# Mutational analysis of an antibody Fv designed against a mannose-6-phosphate isomerase-like protein

The target was a mannose-6-phosphate isomerase-like protein (cupin superfamily) from Actinomycetota.

Target sequence: MNQNVVSDSADVYPAKFVSKPWGREMIFAEIDDLYVGKVLYVNAGESLSLQLHNEKTETICVVAGRGRLEFGSDPDALEGAAFGPGDVVHLPAGVLHRLSAEENLVVAEVSTAFSGWRDDVVRVDDRYGRSGTTAP

Starting Fv, with heavy (HC) and light (LC) chains each numbered sequentially: VH: QVQLQQSGPELVKPGASVKISCKASGYTFTDYFMNWVKQRPGQGLEWIGRINTDTGHTNYSEKFKGKATLTADKSSSTAYMHLSSLTSVDSAVYFCARQGSWDSETQVMDYWGQGTSVTVSS VL: DILLTQSPAILSVSPGERVSLSCRASQSVLSVLHWYQQRTNGSPRPLIKYRSTLESGIPSRFSGSGSGTDFTLNINSVESEDIADYFCQQALKLPYTFGAGTKLELK

Computed backbone of the complex, before any changes:
């Protein structure tokens, strides 16, 4: 299967989909040393894990739907904001964040593709596989 | 059932090299990092490095750069650690330990191999 | 590198006692602190992940607390099977680091 591999010439290829407990992601760009591009499809009532990146920086934008973004430097004292169409947030390295969907949520994401970017996720809790979901 | 089966004990002379294997079963090998950890008697646990078993990308503790080389063979679900230029301080038990990758629900080292004893003697 | 300092180094207890094991980090590790048990001649196994989440199959007498730089593993009524070495580990930043361990032994 061709998994978002970018050739040396222009070509049309299908995006790679990856299933997640909260929905799925579509990876449409993986250009090493340049950028990563994804679209996240978050099912209503689901949330992503609370996480940070040690080196990756990313920017996310809501395309459709409604949700909340929690963020901060302390997992025990997060701030929150409503996050809806056209809202953009830049997440520097080291900033904790968790995205939650109130409605089916579609989010565009771009991020840095430094060496080892695929591995640069630190989860700071274990909500989905460990202590259950945030929604019954 | 998740299992990590390591290769057997090694008794070697100074200056030699060894290659320790860690064969995984009971789970999807490429969904997990493989870590390697050193334990000398009475010295606790020391992280050597990890490998992304899907991509081959590695991270090493600075202390082990040039000493250890990590590889993985997806077709046999086996991770390897090569230790070079062995000296007496390399005598230890070496463990492999799996850890959930970025796409996993947990990132603790949840399953460990039985350990491989390496003894360097003249 | 993030240094983890465990205390005490050795803890002698009678069965049924409540014990607390300390792990202090040289800088904040947020909540990304795991605890492992290693019995004599055995491999480490996880007990507590993310400072306080009990690993599957671990008895409820084990619990964890703390944040940032100060963490505690509690055993509320020690049993003979709990005699082991206990290690904390941070996984916030590479290189991963472990504490030197606390040896729990019977009086």

All structures, and all gains, losses and neutral effects, were computed rather than measured.

Variant 1. LC T53S was neither favored nor disfavored by the calculation, so the starting Fv remained the parent sequence. In CDR-L2, Thr53 had made no consistent target contact, and serine only grazed target Asp126. The threonine methyl group appeared dispensable at this peripheral site.

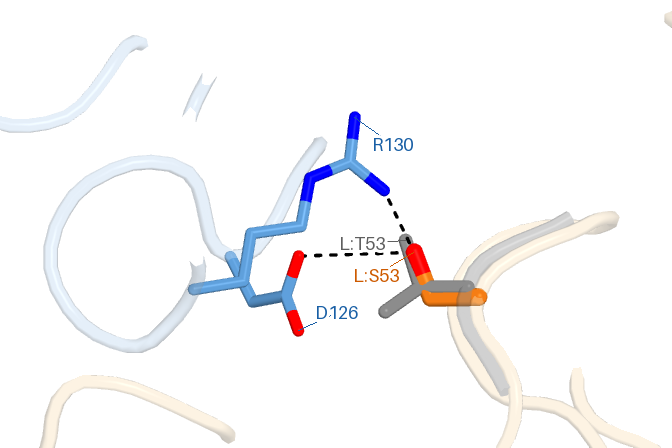
LC T53S, with the old side chain in gray, the new one in orange, and target Asp126 and Arg130 in blue. Only one of the repeated predictions is pictured each time, with dashes for its possible hydrogen bonds; some don't hold up in repeat predictions, and the text doesn't count them.

Variant 2. HC R50Y + LC L92Y was strongly disfavored. In the parent sequence, HC Arg50 (CDR-H2) lightly contacted target Asp119, while LC Leu92 (CDR-L3) lay against target Leu52 and formed a backbone hydrogen bond to Asn54. No reliable complex was modelled with the two tyrosines, so the contacts could not explain the decline.

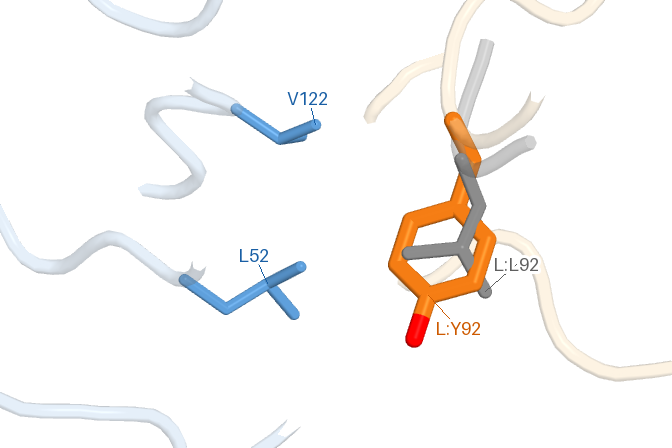
LC L92Y with target Leu52 and Val122.

Variant 3. The calculation strongly disfavored LC S31T+Y50A+A91P. Ser31 in CDR-L1 had hydrogen-bonded to the backbone of target Val124, Tyr50 in CDR-L2 had covered target Arg123 to Asp125, and Ala91 in CDR-L3 had just reached target Val122. The variant could not be placed with confidence. Loss of the aromatic surface or a proline-constrained loop may have contributed.

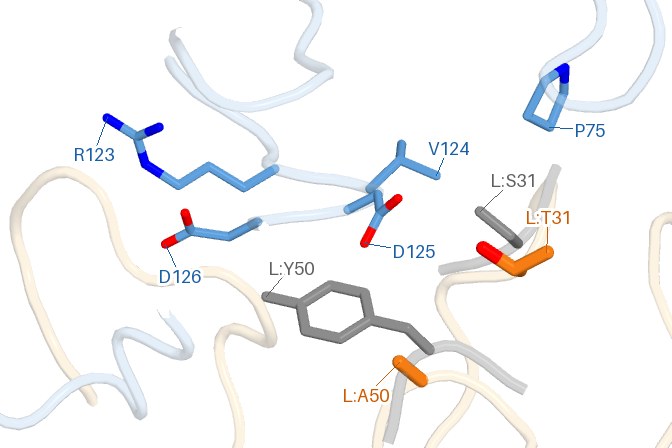
LC Y50A and S31T with target Pro75 and Arg123 to Asp126.

Variant 4. HC H57F + LC S31I was roughly neutral. In CDR-H2, phenylalanine extended the histidine's packing on target Gly116 to Ser115. LC Ile31 traded the serine's hydrogen bond for packing against target Pro75, Val124 and Tyr128. The Fv shifted, and LC Tyr50 gained a hydrogen bond to the target Arg123 backbone, but the salt bridge from LC framework Lys49 to target Asp126 was lost, as was LC Val32 packing on target Val124. Gains and losses plausibly cancelled.

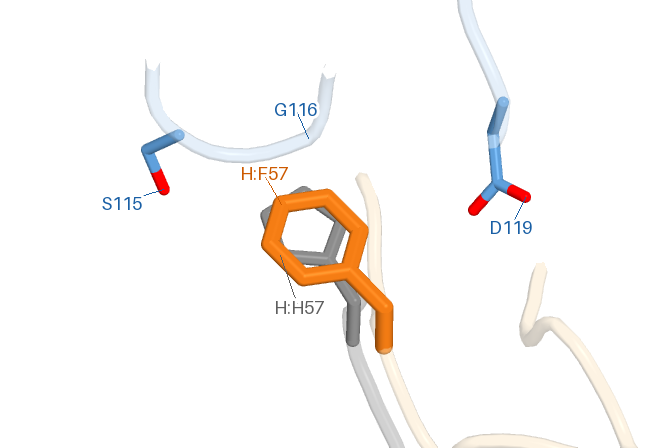
HC H57F with target Ser115, Gly116 and Asp119.

Variant 5. HC S104N + LC L30I+Y50N made little difference to the calculation. In CDR-H3, Asn104 made only glancing contacts in place of the serine's backbone hydrogen bond to target Arg123. LC Ile30 (CDR-L1) kept target Pro75 but lost Leu96, and LC Asn50 packed only against target Val124. In the shifted complex, LC Ser31 and HC Gln107 each lost a hydrogen bond. New bonds from HC His57 to target Asp119, and from HC Asp103 to target Trp22 and Arg123, may have compensated.

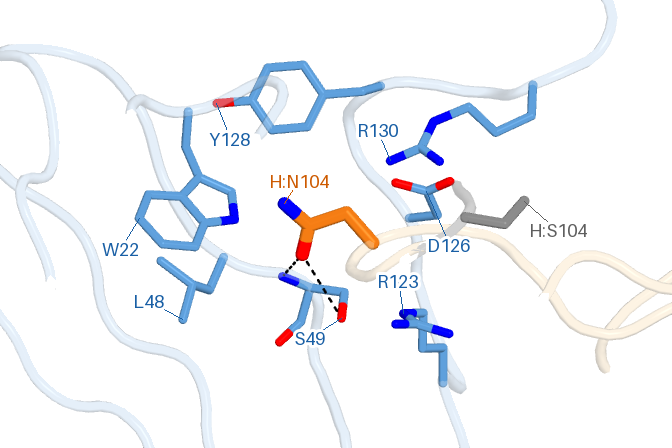
HC S104N, with the old binder superposed on the new pose, near target Trp22, Arg123, Asp126, Tyr128 and Arg130.

Variant 6. HC T55S+D103L + LC L30Y was disfavored. LC Tyr30 reached further than leucine, adding target Leu52 and Val124 and a hydrogen bond to the Ser73 backbone. However, HC Ser55 (CDR-H2) lost a marginal contact with target Arg118, and HC Leu103 (CDR-H3) could not keep the aspartate's salt bridge to target Lys20. The bridges from LC Lys49 and Arg51 to target Asp126 and Asp76 also disappeared, and these combined losses may have outweighed the extra packing.

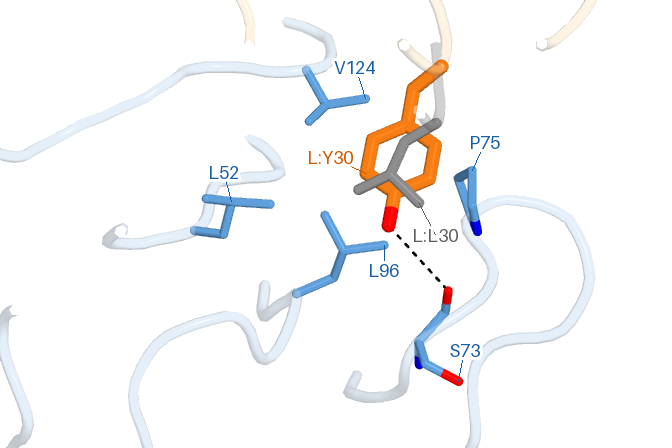
LC L30Y with target Leu52, Ser73, Pro75, Leu96 and Val124.

Variant 7. The parent sequence was favored over HC H57L + LC K93N. HC Leu57 only brushed target Gly116 and Asp119, whereas histidine had packed against the glycine. LC residue 93 (CDR-L3) stayed in marginal contact with target Asn54. A flat ring may suit the exposed backbone at a glycine better than a branched side chain does, although neither mutation was tested alone.

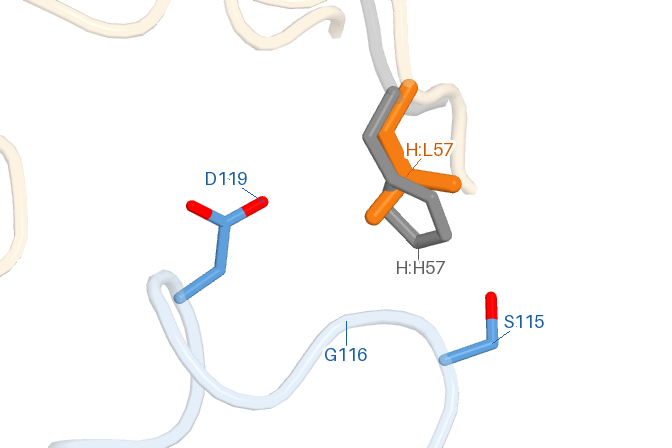
HC H57L with target Ser115, Gly116 and Asp119.

Variant 8. HC H57Y+D103S + LC A91L was favored and became the parent sequence. HC Tyr57 kept a ring against target Gly116 and added packing and a hydrogen bond to Ser115. HC Ser103 gave up the salt bridge to target Lys20, suggesting that it was not essential, while HC Ser101 gained a backbone hydrogen bond to target Arg123. LC Leu91, like alanine, scarcely contacted target Val122. The tyrosine offered a plausible explanation, but its contribution was not isolated.

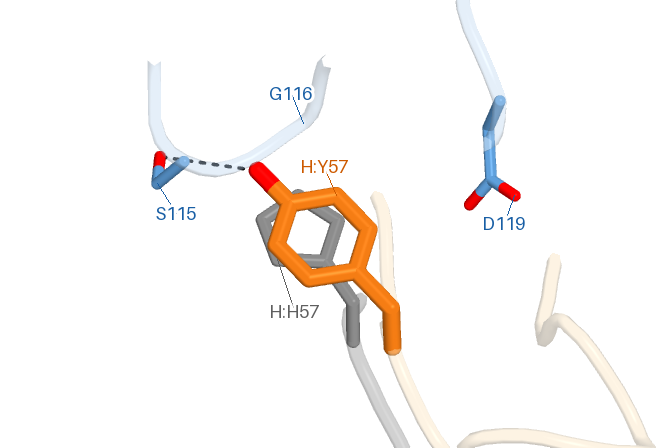
HC H57Y with target Ser115, Gly116 and Asp119.

Variant 9. The calculation favored HC W102E, which was carried forward. This CDR-H3 residue retained its backbone hydrogen bond to target Arg123, and as glutamate it also packed against Val121 and formed a salt bridge with Lys20. Nearby, HC Glu105 gained packing on target Pro21. Supplying the lysine with an acidic partner again probably outweighed repulsion from the neighboring target Glu25.

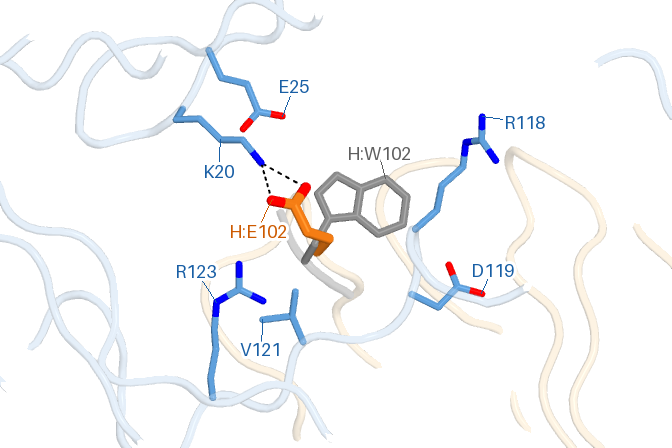
HC W102E with target Lys20, Glu25, Val121 and Arg123.

Variant 10. HC S104R + LC V32I+L92Y was disfavored. HC Arg104 and LC Tyr92 merely reproduced their predecessors' contacts, while LC Ile32 (CDR-L1) kept target Val124 but lost Val122. HC Glu105 gained a salt bridge to target Arg123 as HC Ser101 lost its bond to that residue. The larger side chains thus added no contacts of their own, and isoleucine may have fitted the target's valine pair less well.

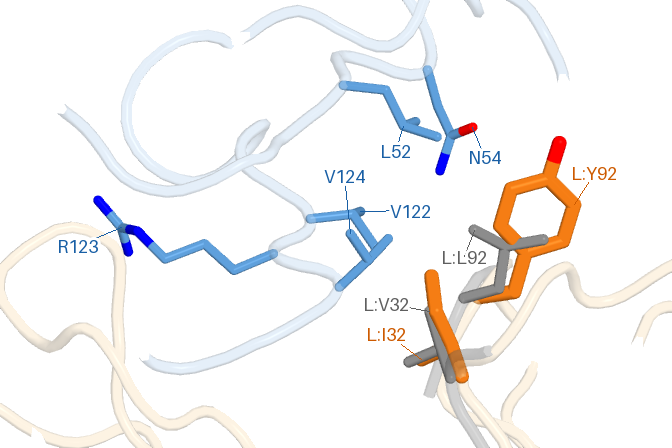
LC L92Y and V32I with target Leu52, Asn54 and Val122 to Val124.

Variant 11. Relative to the parent sequence, LC S31G+V32I+Y50F was disfavored. Glycine removed the hydrogen bond to the target Val124 backbone, and isoleucine again lost target Val122. Phenylalanine covered only target Val124 and Asp125, where tyrosine had spanned Arg123 to Asp126. The Fv also shifted, consistent with a looser predicted hold on this segment.

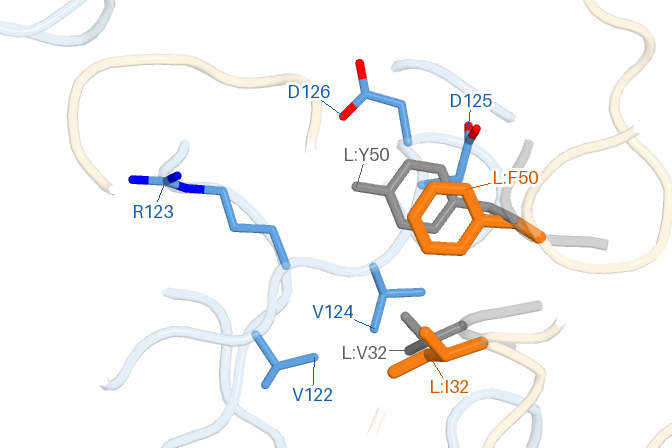
LC Y50F and V32I with target Val122 to Asp126.

Variant 12. The calculation disfavored LC L30K+L92N. LC Lys30 packed against target Leu52, Pro75 and Leu96, whereas the parent leucine packed only on Pro75. LC Asn92 preserved the backbone hydrogen bond to target Asn54 but lost the packing on Leu52, and HC Ser101 lost its bond to target Arg123. Charged or polar side chains were probably poor substitutes for leucine on this nonpolar patch.

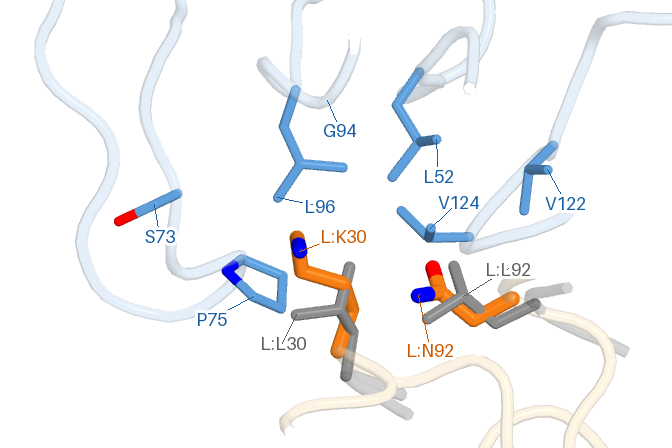
LC L30K and L92N with target Leu52, Pro75 and Leu96.

Variant 13. HC N52H + LC V32F was disfavored by a wide margin. HC Asn52 (CDR-H2) had packed against and hydrogen-bonded to target Asp119, and LC Val32 had rested on target Val122 and Val124. Either ring may have been too bulky for its site, but no dependable structure was obtained to test this.

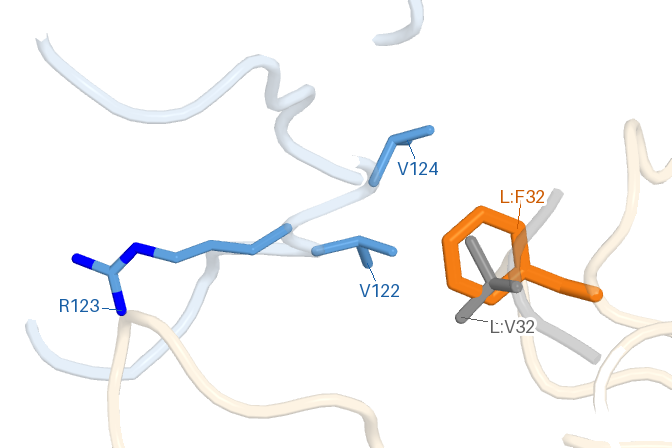
LC V32F with target Val122, Arg123 and Val124.

Variant 14. HC S104V+V108I was favored by the calculation and became the parent sequence. In CDR-H3, Val104 kept the backbone hydrogen bond to target Arg123, and residue 108 still made no persistent target contact. HC Glu105 gained a hydrogen bond to target Ser49 and a salt bridge to Arg123, and HC Thr106 bonded to target Asp126, although HC Ser101 lost its bond to target Arg123. The effect was probably indirect, with one or both mutations adjusting the loop's conformation.

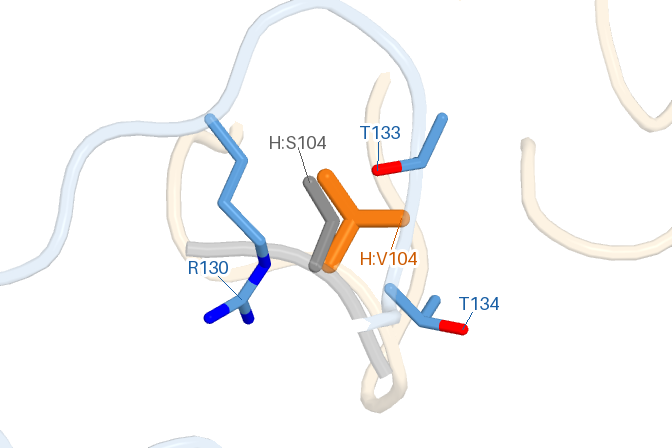
HC S104V with target Arg130, Thr133 and Thr134.

Variant 15. LC L91F was disfavored. Leucine and phenylalanine both only grazed target Val122, so the contacts did not explain the result.

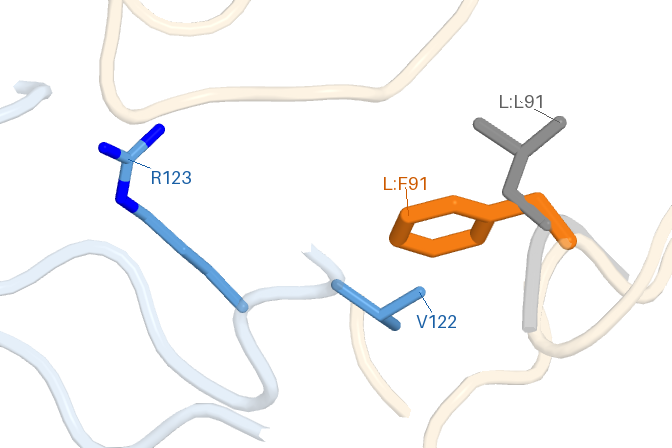
LC L91F with target Val122 and Arg123.

Variant 16. The calculation strongly disfavored HC Y57F+S103P + LC Y50S. Lacking the hydroxyl, HC Phe57 lost its hydrogen bond and packing with target Ser115, keeping only Gly116. HC Pro103 lost faint contacts with target Arg130 and Thr134. LC Ser50 barely reached target Val124, where tyrosine had covered Val124 to Asp126, and LC Ser31 lost its hydrogen bond. Eroding two separate patches at once may account for the size of the effect.

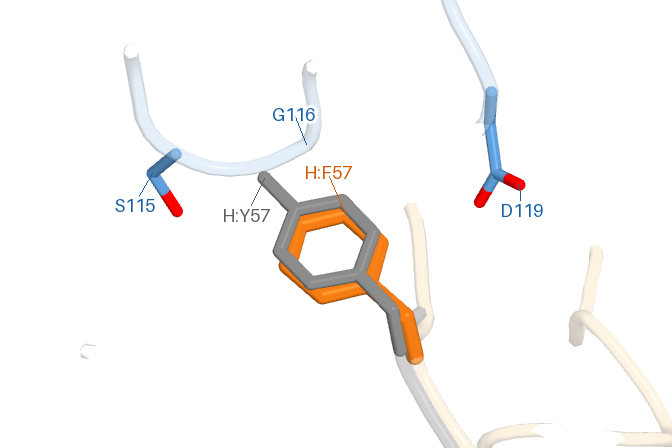
HC Y57F with target Ser115, Gly116 and Asp119.

The best design overall was variant 14, which carried HC H57Y+W102E+D103S+S104V+V108I + LC A91L. It was strongly favored over the starting Fv, and its interface was predicted with confidence.

Final sequence: VH: QVQLQQSGPELVKPGASVKISCKASGYTFTDYFMNWVKQRPGQGLEWIGRINTDTGYTNYSEKFKGKATLTADKSSSTAYMHLSSLTSVDSAVYFCARQGSESVETQIMDYWGQGTSVTVSS VL: DILLTQSPAILSVSPGERVSLSCRASQSVLSVLHWYQQRTNGSPRPLIKYRSTLESGIPSRFSGSGSGTDFTLNINSVESEDIADYFCQQLLKLPYTFGAGTKLELK

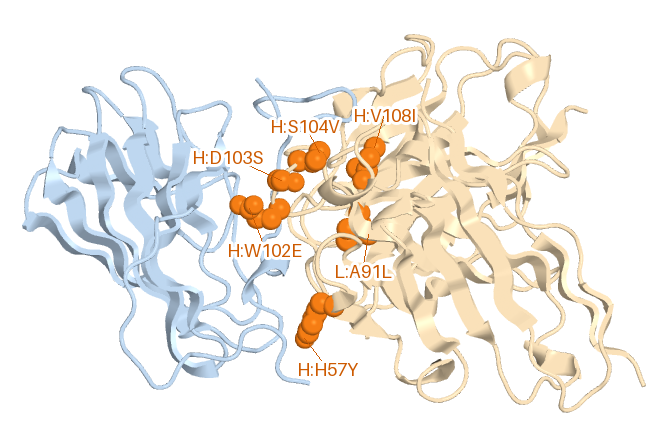
The final complex, with the target in pale blue, the Fv in pale orange and side chains that differ from the start as orange spheres.

Overall, the predictions favored a binder that engaged target Val121 to Asp126 with both chains. In CDR-H3, this meant backbone hydrogen bonds from residues 102 and 104 to target Arg123, with HC Gln107 bonding to the target backbone and HC Thr106 to target Asp126. Acidic side chains at HC 102 and 105 matched target Lys20, Arg123 and Arg130, although W102E was the only favored mutation tested alone. HC Phe33 and Asn52 held target Asp119, and a hydroxyl-bearing ring at HC 57 suited target Ser115 and Gly116.

On the LC, the favored arrangement had leucines at 30 and 92 against the nonpolar patch, a compact valine at 32, Ser31 and Tyr50 along target Val124, and basic residues at 49 and 51 opposite target Asp126 and Asp76. The predictions argued against phenylalanine at LC 91 and, on evidence from combined mutations only, against enlarging LC Val32, replacing LC Leu92 or HC Asn52, or placing proline at LC 91 or HC 103. Replacing LC Tyr50 was at best neutral, and extra packing at LC 30 brought no advantage in the combinations tested.